Swapping side chains on a nanobody against a TRM10-type methyltransferase

The target was the SAM-dependent TRM10-type domain of the tRNA (guanine(9)-N1)-methyltransferase from Eremothecium gossypii.

Target sequence: TPRVNVNQKDSGIKVIIDCAFDELMNEKEIVSLSTQITRAYSANKRENHFADVKVTSFNKRLKERFDCGLKGANYDAWKHFEFTDESALPTTNAVYLTADTDETLETLEPGTTYIVGGIVDKNRHKALCYNKAKELGIPTRRLPIGEYIKLCGRKVLTTTHVIQIMLRYFDNHDWKEAFESVLPARKLAE

Starting nanobody: EVQLVESGGGVVQPGGSLRLSCAASGSSLRLFPSAWYRQAPGKQRELVALIIGDKIIDSADSVKGRFTISRVNAKDTVYLQMNSLRPEDTALYYCYMMFISVIGDEHYWGQGTLVTVSS

Predicted structure:
Amino acid sequence: TPRVNVNQKDSGIKVIIDCAFDELMNEKEIVSLSTQITRAYSANKRENHFADVKVTSFNKRLKERFDCGLKGANYDAWKHFEFTDESALPTTNAVYLTADTDETLETLEPGTTYIVGGIVDKNRHKALCYNKAKELGIPTRRLPIGEYIKLCGRKVLTTTHVIQIMLRYFDNHDWKEAFESVLPARKLAE
Amino acid sequence: EVQLVESGGGVVQPGGSLRLSCAASGSSLRLFPSAWYRQAPGKQRELVALIIGDKIIDSADSVKGRFTISRVNAKDTVYLQMNSLRPEDTALYYCYMMFISVIGDEHYWGQGTLVTVSS
């Protein structure tokens, strides 16, 4: 059974996973981030729509993890999913997604780049990505999860969940279905 | 080229205090986060405290209430005030600074300043 959906449509969006925070993670968190990125690729090749995904600041321990610990991944061959050691972020036609802003994202717009922070920190570094976006003049938005569903427990989504939700949105442009189809049942309390 | 210079380490008795400082030279970029890390022999480097602007973003649980990170905004200098020192605080302390711009980020580490807490 093929692990790739050969009938995918181009969502028209770009996604950057901003991995500039290697120094702020311990070894277990680096491994977790590598797993989340790998799962994001799995979603990007399996869902009905794909995005053009780029992992930036791909250096240091995260790169070492992919090069040495995940040799079989062959990430250089990943379709619609590239890695670069460059750290520059776009400031035009770009939105930095973060939970630490009050402004919600209404729609995903083809031609726009959506930046997701590549950090696993158990919410230790409060507002880190928001503050980076603010310093760079990049608009911030949060996913409209509370507008459509009530979350149980922590309101922290993994990098994988964020990307998969965004791809699912394009199926019918319905945030509620995207959230409910991706998030585990325990997160979707009553 | 940016260089980070740490100072303020030394030998102190348990319960004592030290103030570490870290000054960046040669920088014309915006300083984004500044942090202090420490590494005891045989252990992994760990974050002690992180500051963005004048807001403390993170501190290790083991140092909360005892260590305070601060920054002088007019200078690229960050401090770590260390109070109520314990023998387990003995480590090489490193300054870390991240400088950001639209064309990219730069990450700098100091060479470290040794703190020894012994009776």

The site on the target included a helical face bearing Leu128, Asn131, Lys132, Glu135 and Leu136, the preceding loop around Arg124 and His125, helical residues Glu23 and Leu24, and a loop from Ser87 to Thr91. Numbering runs sequentially along each chain, without an antibody scheme, and all swaps were in the binder. Every structure and change in binding described here was computed, not measured.

1. I103A and G104A, in CDR3, were predicted to be helpful. Ile103 had only grazed the target's Ala88, and Gly104 its Ser87 and Ala88. The alanines stayed just as peripheral, so contacts did not explain the gain, though replacing a glycine can reduce a loop's flexibility. This variant became the working design.

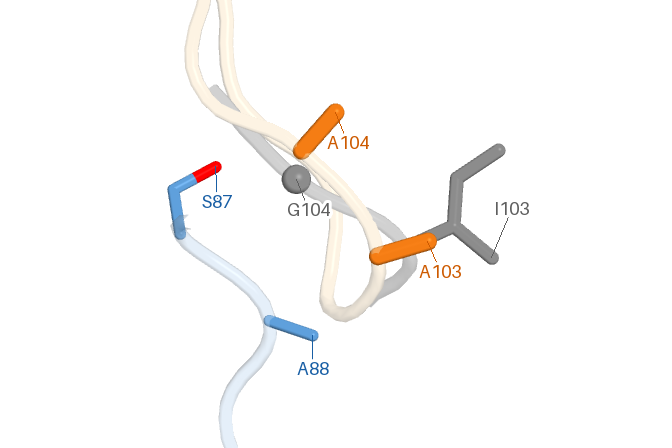
I103A and G104A beside target Ser87 and Ala88, with old side chains gray, new ones orange and target residues blue. In every panel, a dashed line is a polar contact in that particular model; the text follows the consensus of the predictions, so the two can differ.

2. R30D and F32N, in CDR1, were strongly disfavored by the calculation, and no reliable complex emerged. Arg30 had formed a salt bridge with the target's Glu135 and a hydrogen bond to its backbone, while Phe32 had lain across Leu128, Asn131, Lys132 and Glu135. Aspartate would likely repel that glutamate, and asparagine offers little of a ring's nonpolar surface, so either swap could have been responsible.

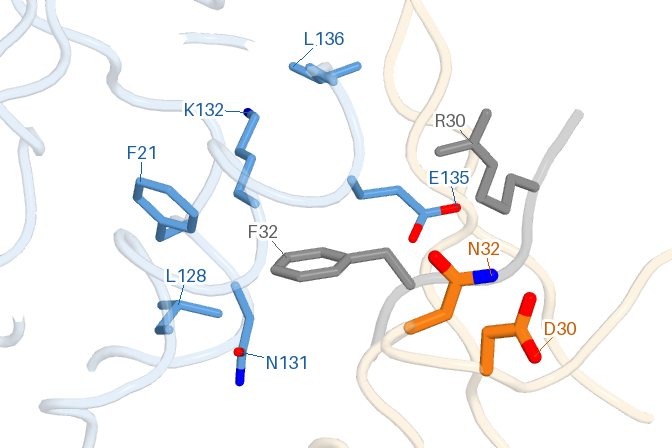
F32N and R30D with target Leu128, Asn131, Lys132 and Glu135.

3. D58H in CDR2 and V102S in CDR3 underperformed in silico. His58 still rested against the target's Arg124, but lacked the aspartate's salt bridge to it and hydrogen bond to His125. Ser102 kept the backbone hydrogen bond with Leu89 while giving up valine's packing against Thr91 and Leu136. Both a polar anchor and a nonpolar contact had gone, and either may have mattered.

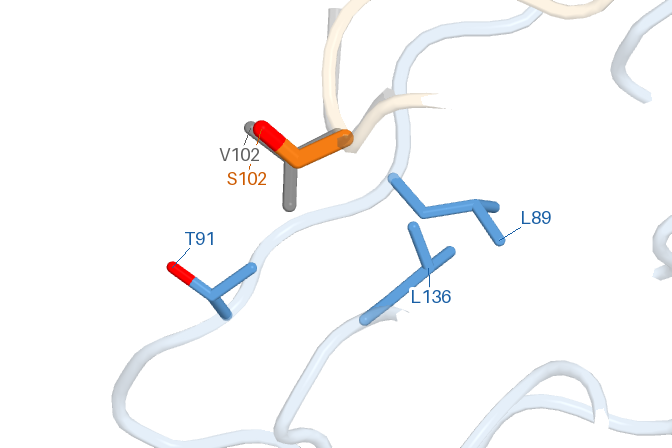
V102S with target Leu89, Thr91 and Leu136.

4. For I52F in CDR2 and S101Y in CDR3, the predicted effect was strongly negative. Ile52 had packed against the target's Asn131, and Ser101 had just brushed Leu136. The variant had no dependable placement on the target, so its contacts could not be read. Two new aromatic rings may have demanded more room than the helical face allowed.

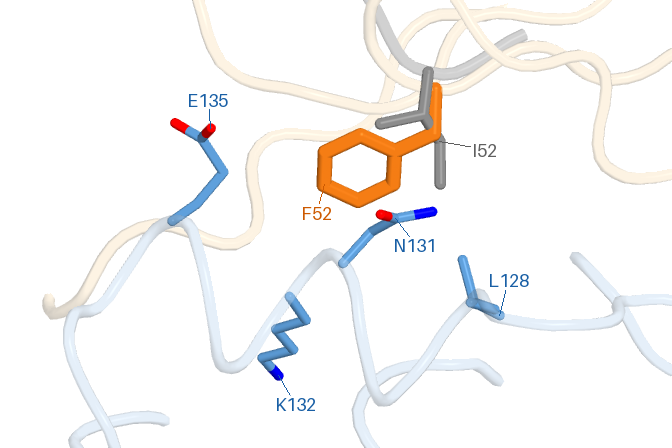
I52F with target Leu128, Asn131, Lys132 and Glu135.

5. R30S in CDR1 and I100V in CDR3 were predicted to weaken binding. Ser30 could hydrogen bond to the target's Glu135, but arginine's salt bridge and packing were gone. Val100 retained contact with Leu136 and added Glu135, while the binder's Ile57 came away from Lys126. The missing positive charge was a plausible cause, although it was not tested alone.

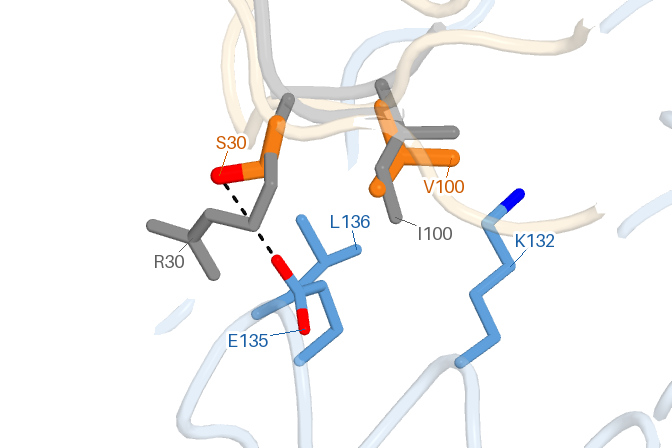
I100V and R30S with target Lys132, Glu135 and Leu136.

6. F32L and I52L underperformed by a wide margin in silico. Leu32 still met the target's Leu128, Asn131 and Lys132 but no longer reached Glu135, and Leu52 added Leu128 to its contact with Asn131. Elsewhere, the binder's Met98 gained Phe21 and Ile100 gained Lys132, while Asp58 lost its hold on His125. Both swaps preserved hydrophobic character, which suggested that side-chain shape mattered along this helix.

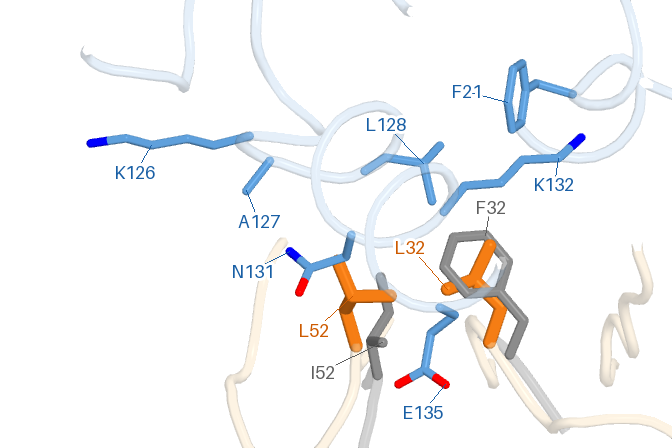
F32L and I52L with target Leu128, Asn131, Lys132 and Glu135.

7. A103L and H107W, in CDR3, were predicted to be very harmful, leaving no credible bound arrangement. Ala103 had sat lightly beside the target's Ser87 and Ala88, while His107 had packed against Glu23 and hydrogen bonded to it. Tryptophan can also donate a hydrogen bond, but its larger ring may have fitted this polar spot poorly. Leucine's share of the loss was unknown.

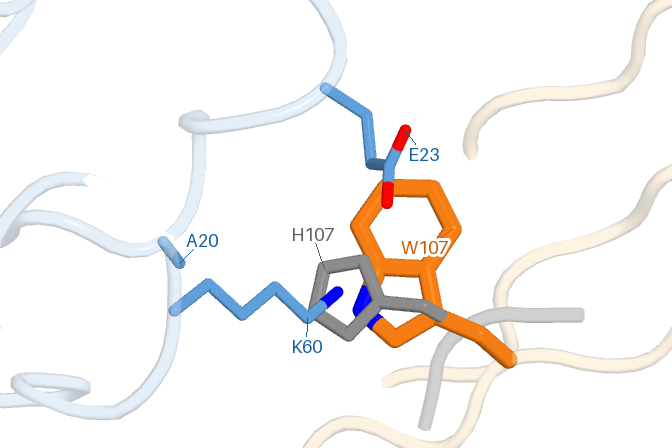
H107W with target Ala20, Glu23 and Lys60.

8. R30K, D54S, D58N and V102P were together favored by the calculation. Lys30 preserved the salt bridge and packing with the target's Glu135, without arginine's bond to the backbone. Position 54, in CDR2, had no lasting contact before or after. Asn58 traded the Arg124 salt bridge for a hydrogen bond to that residue's backbone and kept the bond to His125. Pro102 matched valine's contacts with Leu89, Thr91 and Leu136, and may have stiffened CDR3 in a useful shape. No single swap could be credited, and all were carried into the working design.

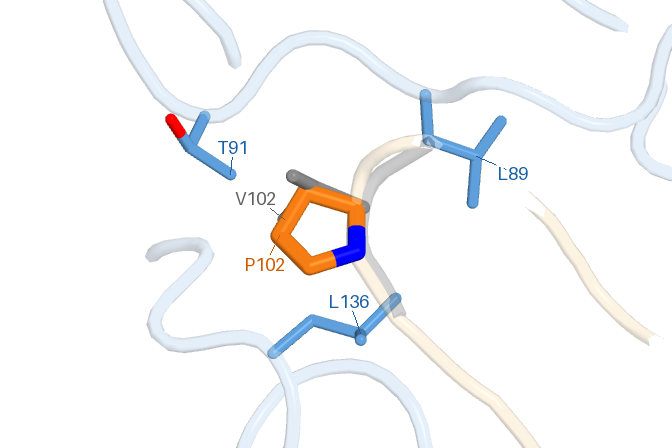
V102P with target Leu89, Thr91 and Leu136.

9. F32Y, Y96R, P102V and H107M were predicted to weaken binding severely, and the binder found no convincing position. Phe32 had covered the target's helical face, Tyr96 at the base of CDR3 had leaned on Glu23, and His107 had hydrogen bonded to Glu23 and Lys60. Methionine could not be expected to replace those bonds, and arginine's charge evidently did not rescue the set. Valine had already served at 102, making it a less likely culprit.

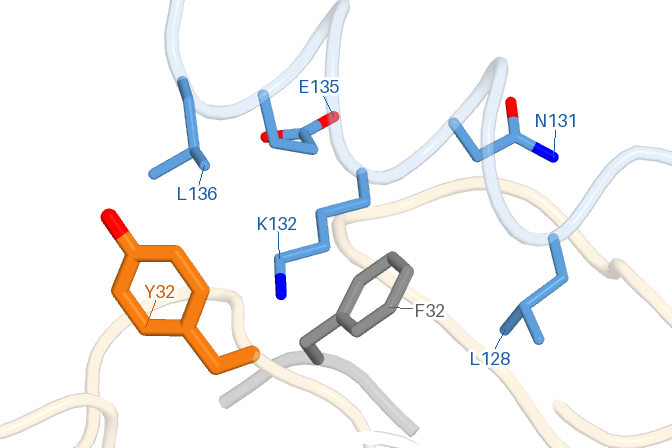
F32Y with target Leu128, Asn131, Lys132, Glu135 and Leu136.

10. The calculation heavily disfavored I52V and D105P. The shorter Val52 lost the target's Leu128 and only skimmed Asn131. Asp105, in CDR3, had made a salt bridge with Lys132 and a backbone hydrogen bond to Ser87, despite lying near the like-charged Asp18. Proline, which has neither a charge nor a backbone NH, made no stable contact. The binder shifted, with Phe32 leaving Leu128 and Lys132 and framework Tyr37 moving from Glu23 to His125. New packing by the binder's Pro33 and Leu47 apparently did not compensate.

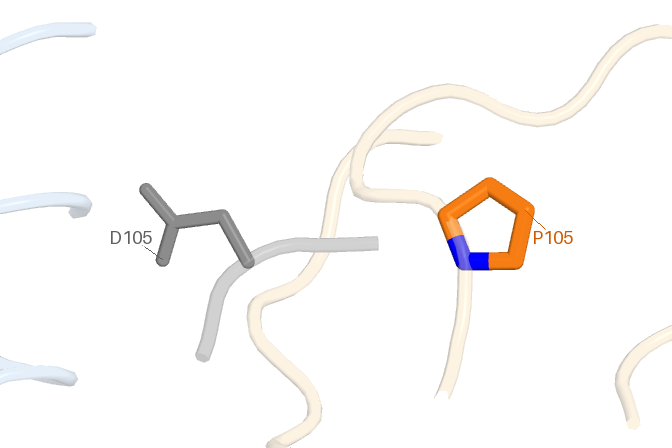
D105P, with the old binder laid onto the new pose and no target residue close enough to draw.

11. F32R and I100T had a large negative predicted effect. Arg32 made only glancing contact with the target's Glu135, in place of phenylalanine's broad coverage. Thr100 held Leu136 but lost Lys132 and Glu135. The binder's Lys30 salt bridge also broke, and its Tyr37 and Leu50 moved from Glu23 and Leu24 to His125. Although this helix carried charges, it seemed to favor nonpolar partners here, which can lie along the hydrocarbon portions of lysine and glutamate.

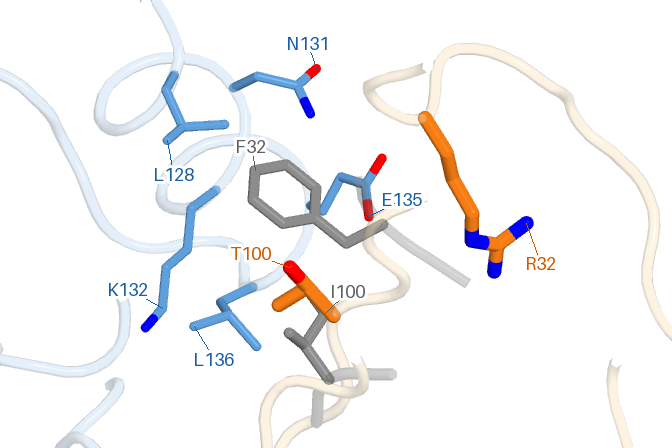
I100T and F32R with target Leu128, Lys132, Glu135 and Leu136.

12. I56T and N58D, in CDR2, were predicted to be harmless but brought no clear gain. Thr56 gave up isoleucine's faint contacts with the target's Lys126, Ala127 and Asn131. Asp58 recovered the Arg124 salt bridge and kept the His125 hydrogen bond, and the binder's Leu50 gained packing on His125. Unless the swaps offset each other, aspartate and asparagine suited this loop about equally. The working design kept Ile56 and Asn58.

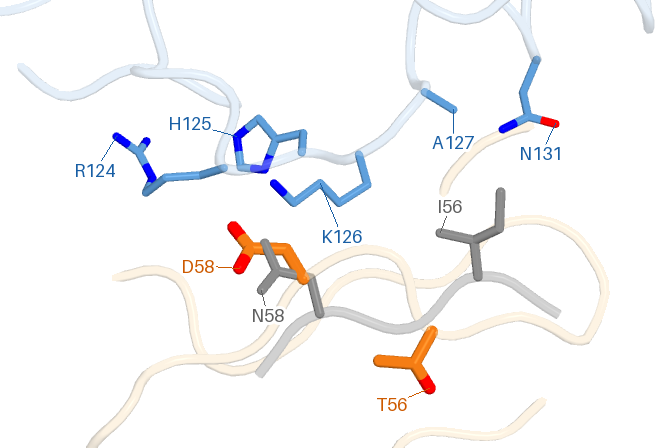
N58D and I56T with target Arg124, His125, Lys126, Ala127 and Asn131.

13. Y96D and S101P fell far short of the working design in silico, with no trustworthy complex to inspect. Tyr96 had packed against the target's Glu23, where aspartate would bring like charges together. Ser101 had scarcely met Leu136, but proline there, directly before Pro102, could have distorted CDR3.

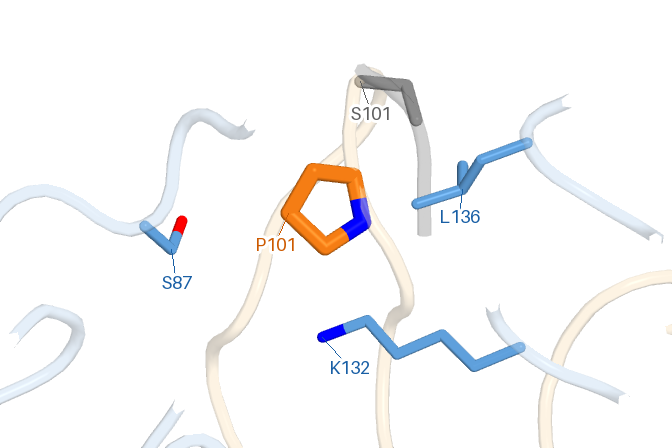
S101P laid onto the earlier design's pose, with target Ser87, Lys132 and Leu136.

14. P33L in CDR1 and K55G in CDR2 were predicted to strengthen binding. Pro33 had made no persistent contact, whereas Leu33 reached the target's Leu24, a natural hydrophobic partner. Position 55 stayed off the target either way, and the binder's His107 lost its hydrogen bond to Glu23. The new leucine pairing was the most visible explanation, though glycine may also have eased the CDR2 turn. Both swaps entered the working design.

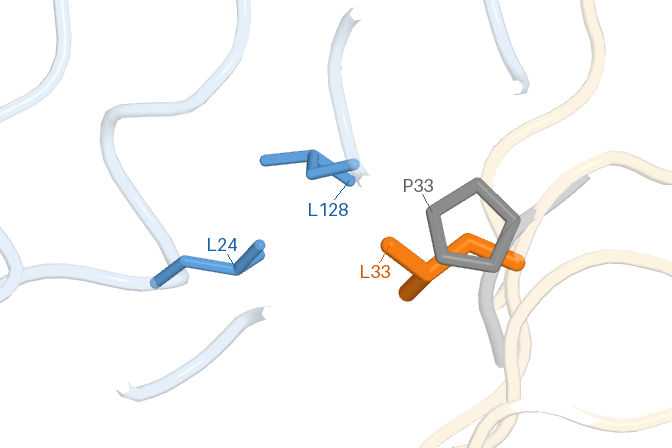
P33L with target Leu24 and Leu128.

15. F32Y, L50G, I100L and D105I were predicted to be highly harmful. Tyr32 kept the ring's contacts and added a hydrogen bond to the backbone of the target's Leu128. However, Gly50 abandoned Leu24, Leu100 lost Leu136, and Ile105 held Ser87 without the Lys132 salt bridge. The binder's Asn58 and Pro102 also lost their hydrogen bonds to His125 and Leu89. New bonds from Tyr32 and from Ser54 to Asn131 seemed a poor exchange for such widespread losses.

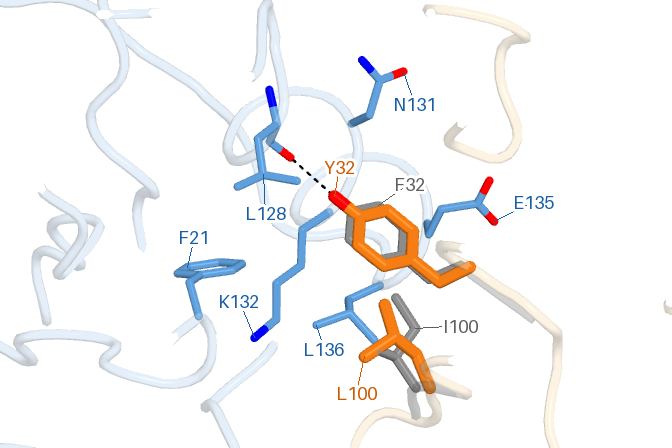
F32Y and I100L with target Leu128, Lys132, Glu135 and Leu136.

16. K30R, Y96N, M98L and I100W were sharply disfavored by the calculation, and no bound arrangement could be trusted. Arginine at 30 had paired with the target's Glu135 before, so suspicion fell on the others. Asn96 removed the ring beside Glu23, Leu98 put a branched chain where methionine had lightly met Ala20, Phe21 and Lys132, and Trp100 may have crowded Lys132 and Leu136.

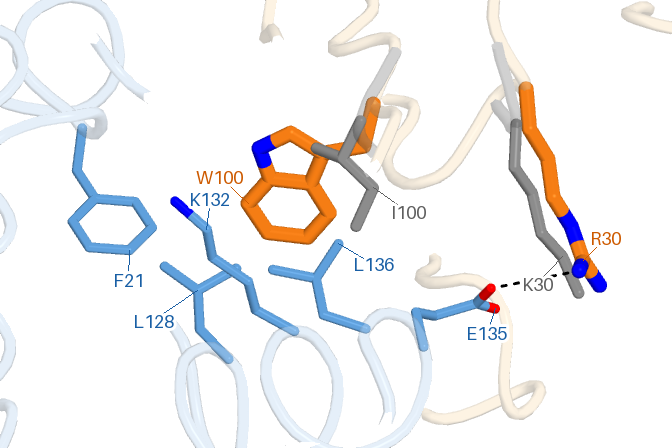
I100W and K30R with target Lys132, Glu135 and Leu136.

17. With I56D, Y96R, S101F and P102M, the predicted effect was steeply negative, and the complex was too uncertain to interpret. Asp56 added charge at a marginal contact near the target's Lys126, and Arg96 replaced the ring against Glu23. Phe101 and Met102 added bulk near Leu136, where serine and proline had fitted. Crowding or a change in CDR3 shape was plausible, but the causes could not be separated.

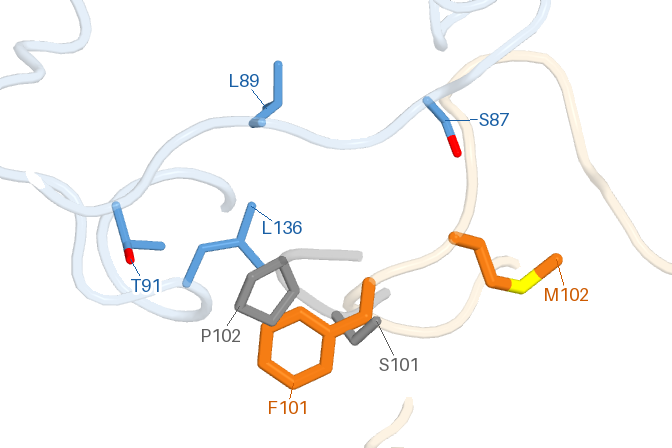
P102M and S101F laid onto the earlier design's pose, with target Ser87, Leu89, Thr91 and Leu136.

The best design overall came from trial 14 and was predicted to bind far more strongly than the start, with a confidently modelled interface. It carried R30K, P33L, D54S, K55G, D58N, V102P, I103A and G104A.

Final sequence: EVQLVESGGGVVQPGGSLRLSCAASGSSLKLFLSAWYRQAPGKQRELVALIIGSGIINSADSVKGRFTISRVNAKDTVYLQMNSLRPEDTALYYCYMMFISPAADEHYWGQGTLVTVSS

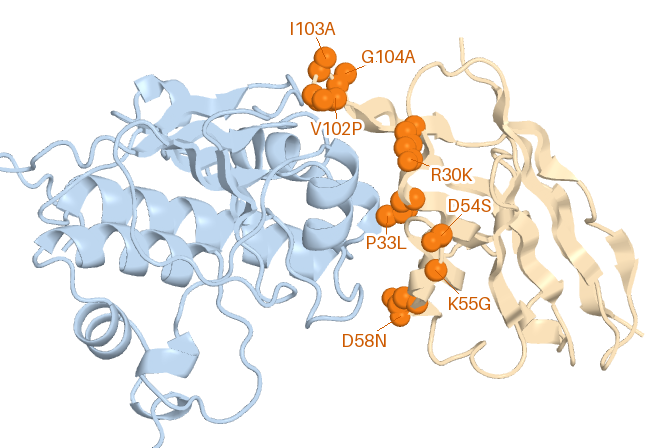
The whole final complex, with the target pale blue, the binder pale orange and side chains that differ from the start as orange spheres.

For this target, the predictions favored closely fitted nonpolar side chains on the helix from Leu128 to Leu136, supplied by the binder's Phe32, Ile52 and Ile100. Around them they favored a positive residue at 30 for the target's Glu135, Asp105 for Lys132, and asparagine or aspartate at 58 for Arg124 and His125. The binder's Leu33 and Leu50 covered the target's Leu24, its Tyr37, Tyr96 and Trp109 met Glu23, and its His107 bonded to Lys60. In CDR3, the preferred designs had proline or valine at 102 against Thr91 and Leu136, followed by alanines.

The predictions disfavored variants that reshaped 32, 52 or 100, even conservatively, removed the charge at 30 or 105, replaced Tyr96 or His107, or put a ring at 101. Because swaps always came in groups, these were patterns rather than verdicts on single residues. The computed gains came from variants that kept the central packing intact and adjusted the positions around it.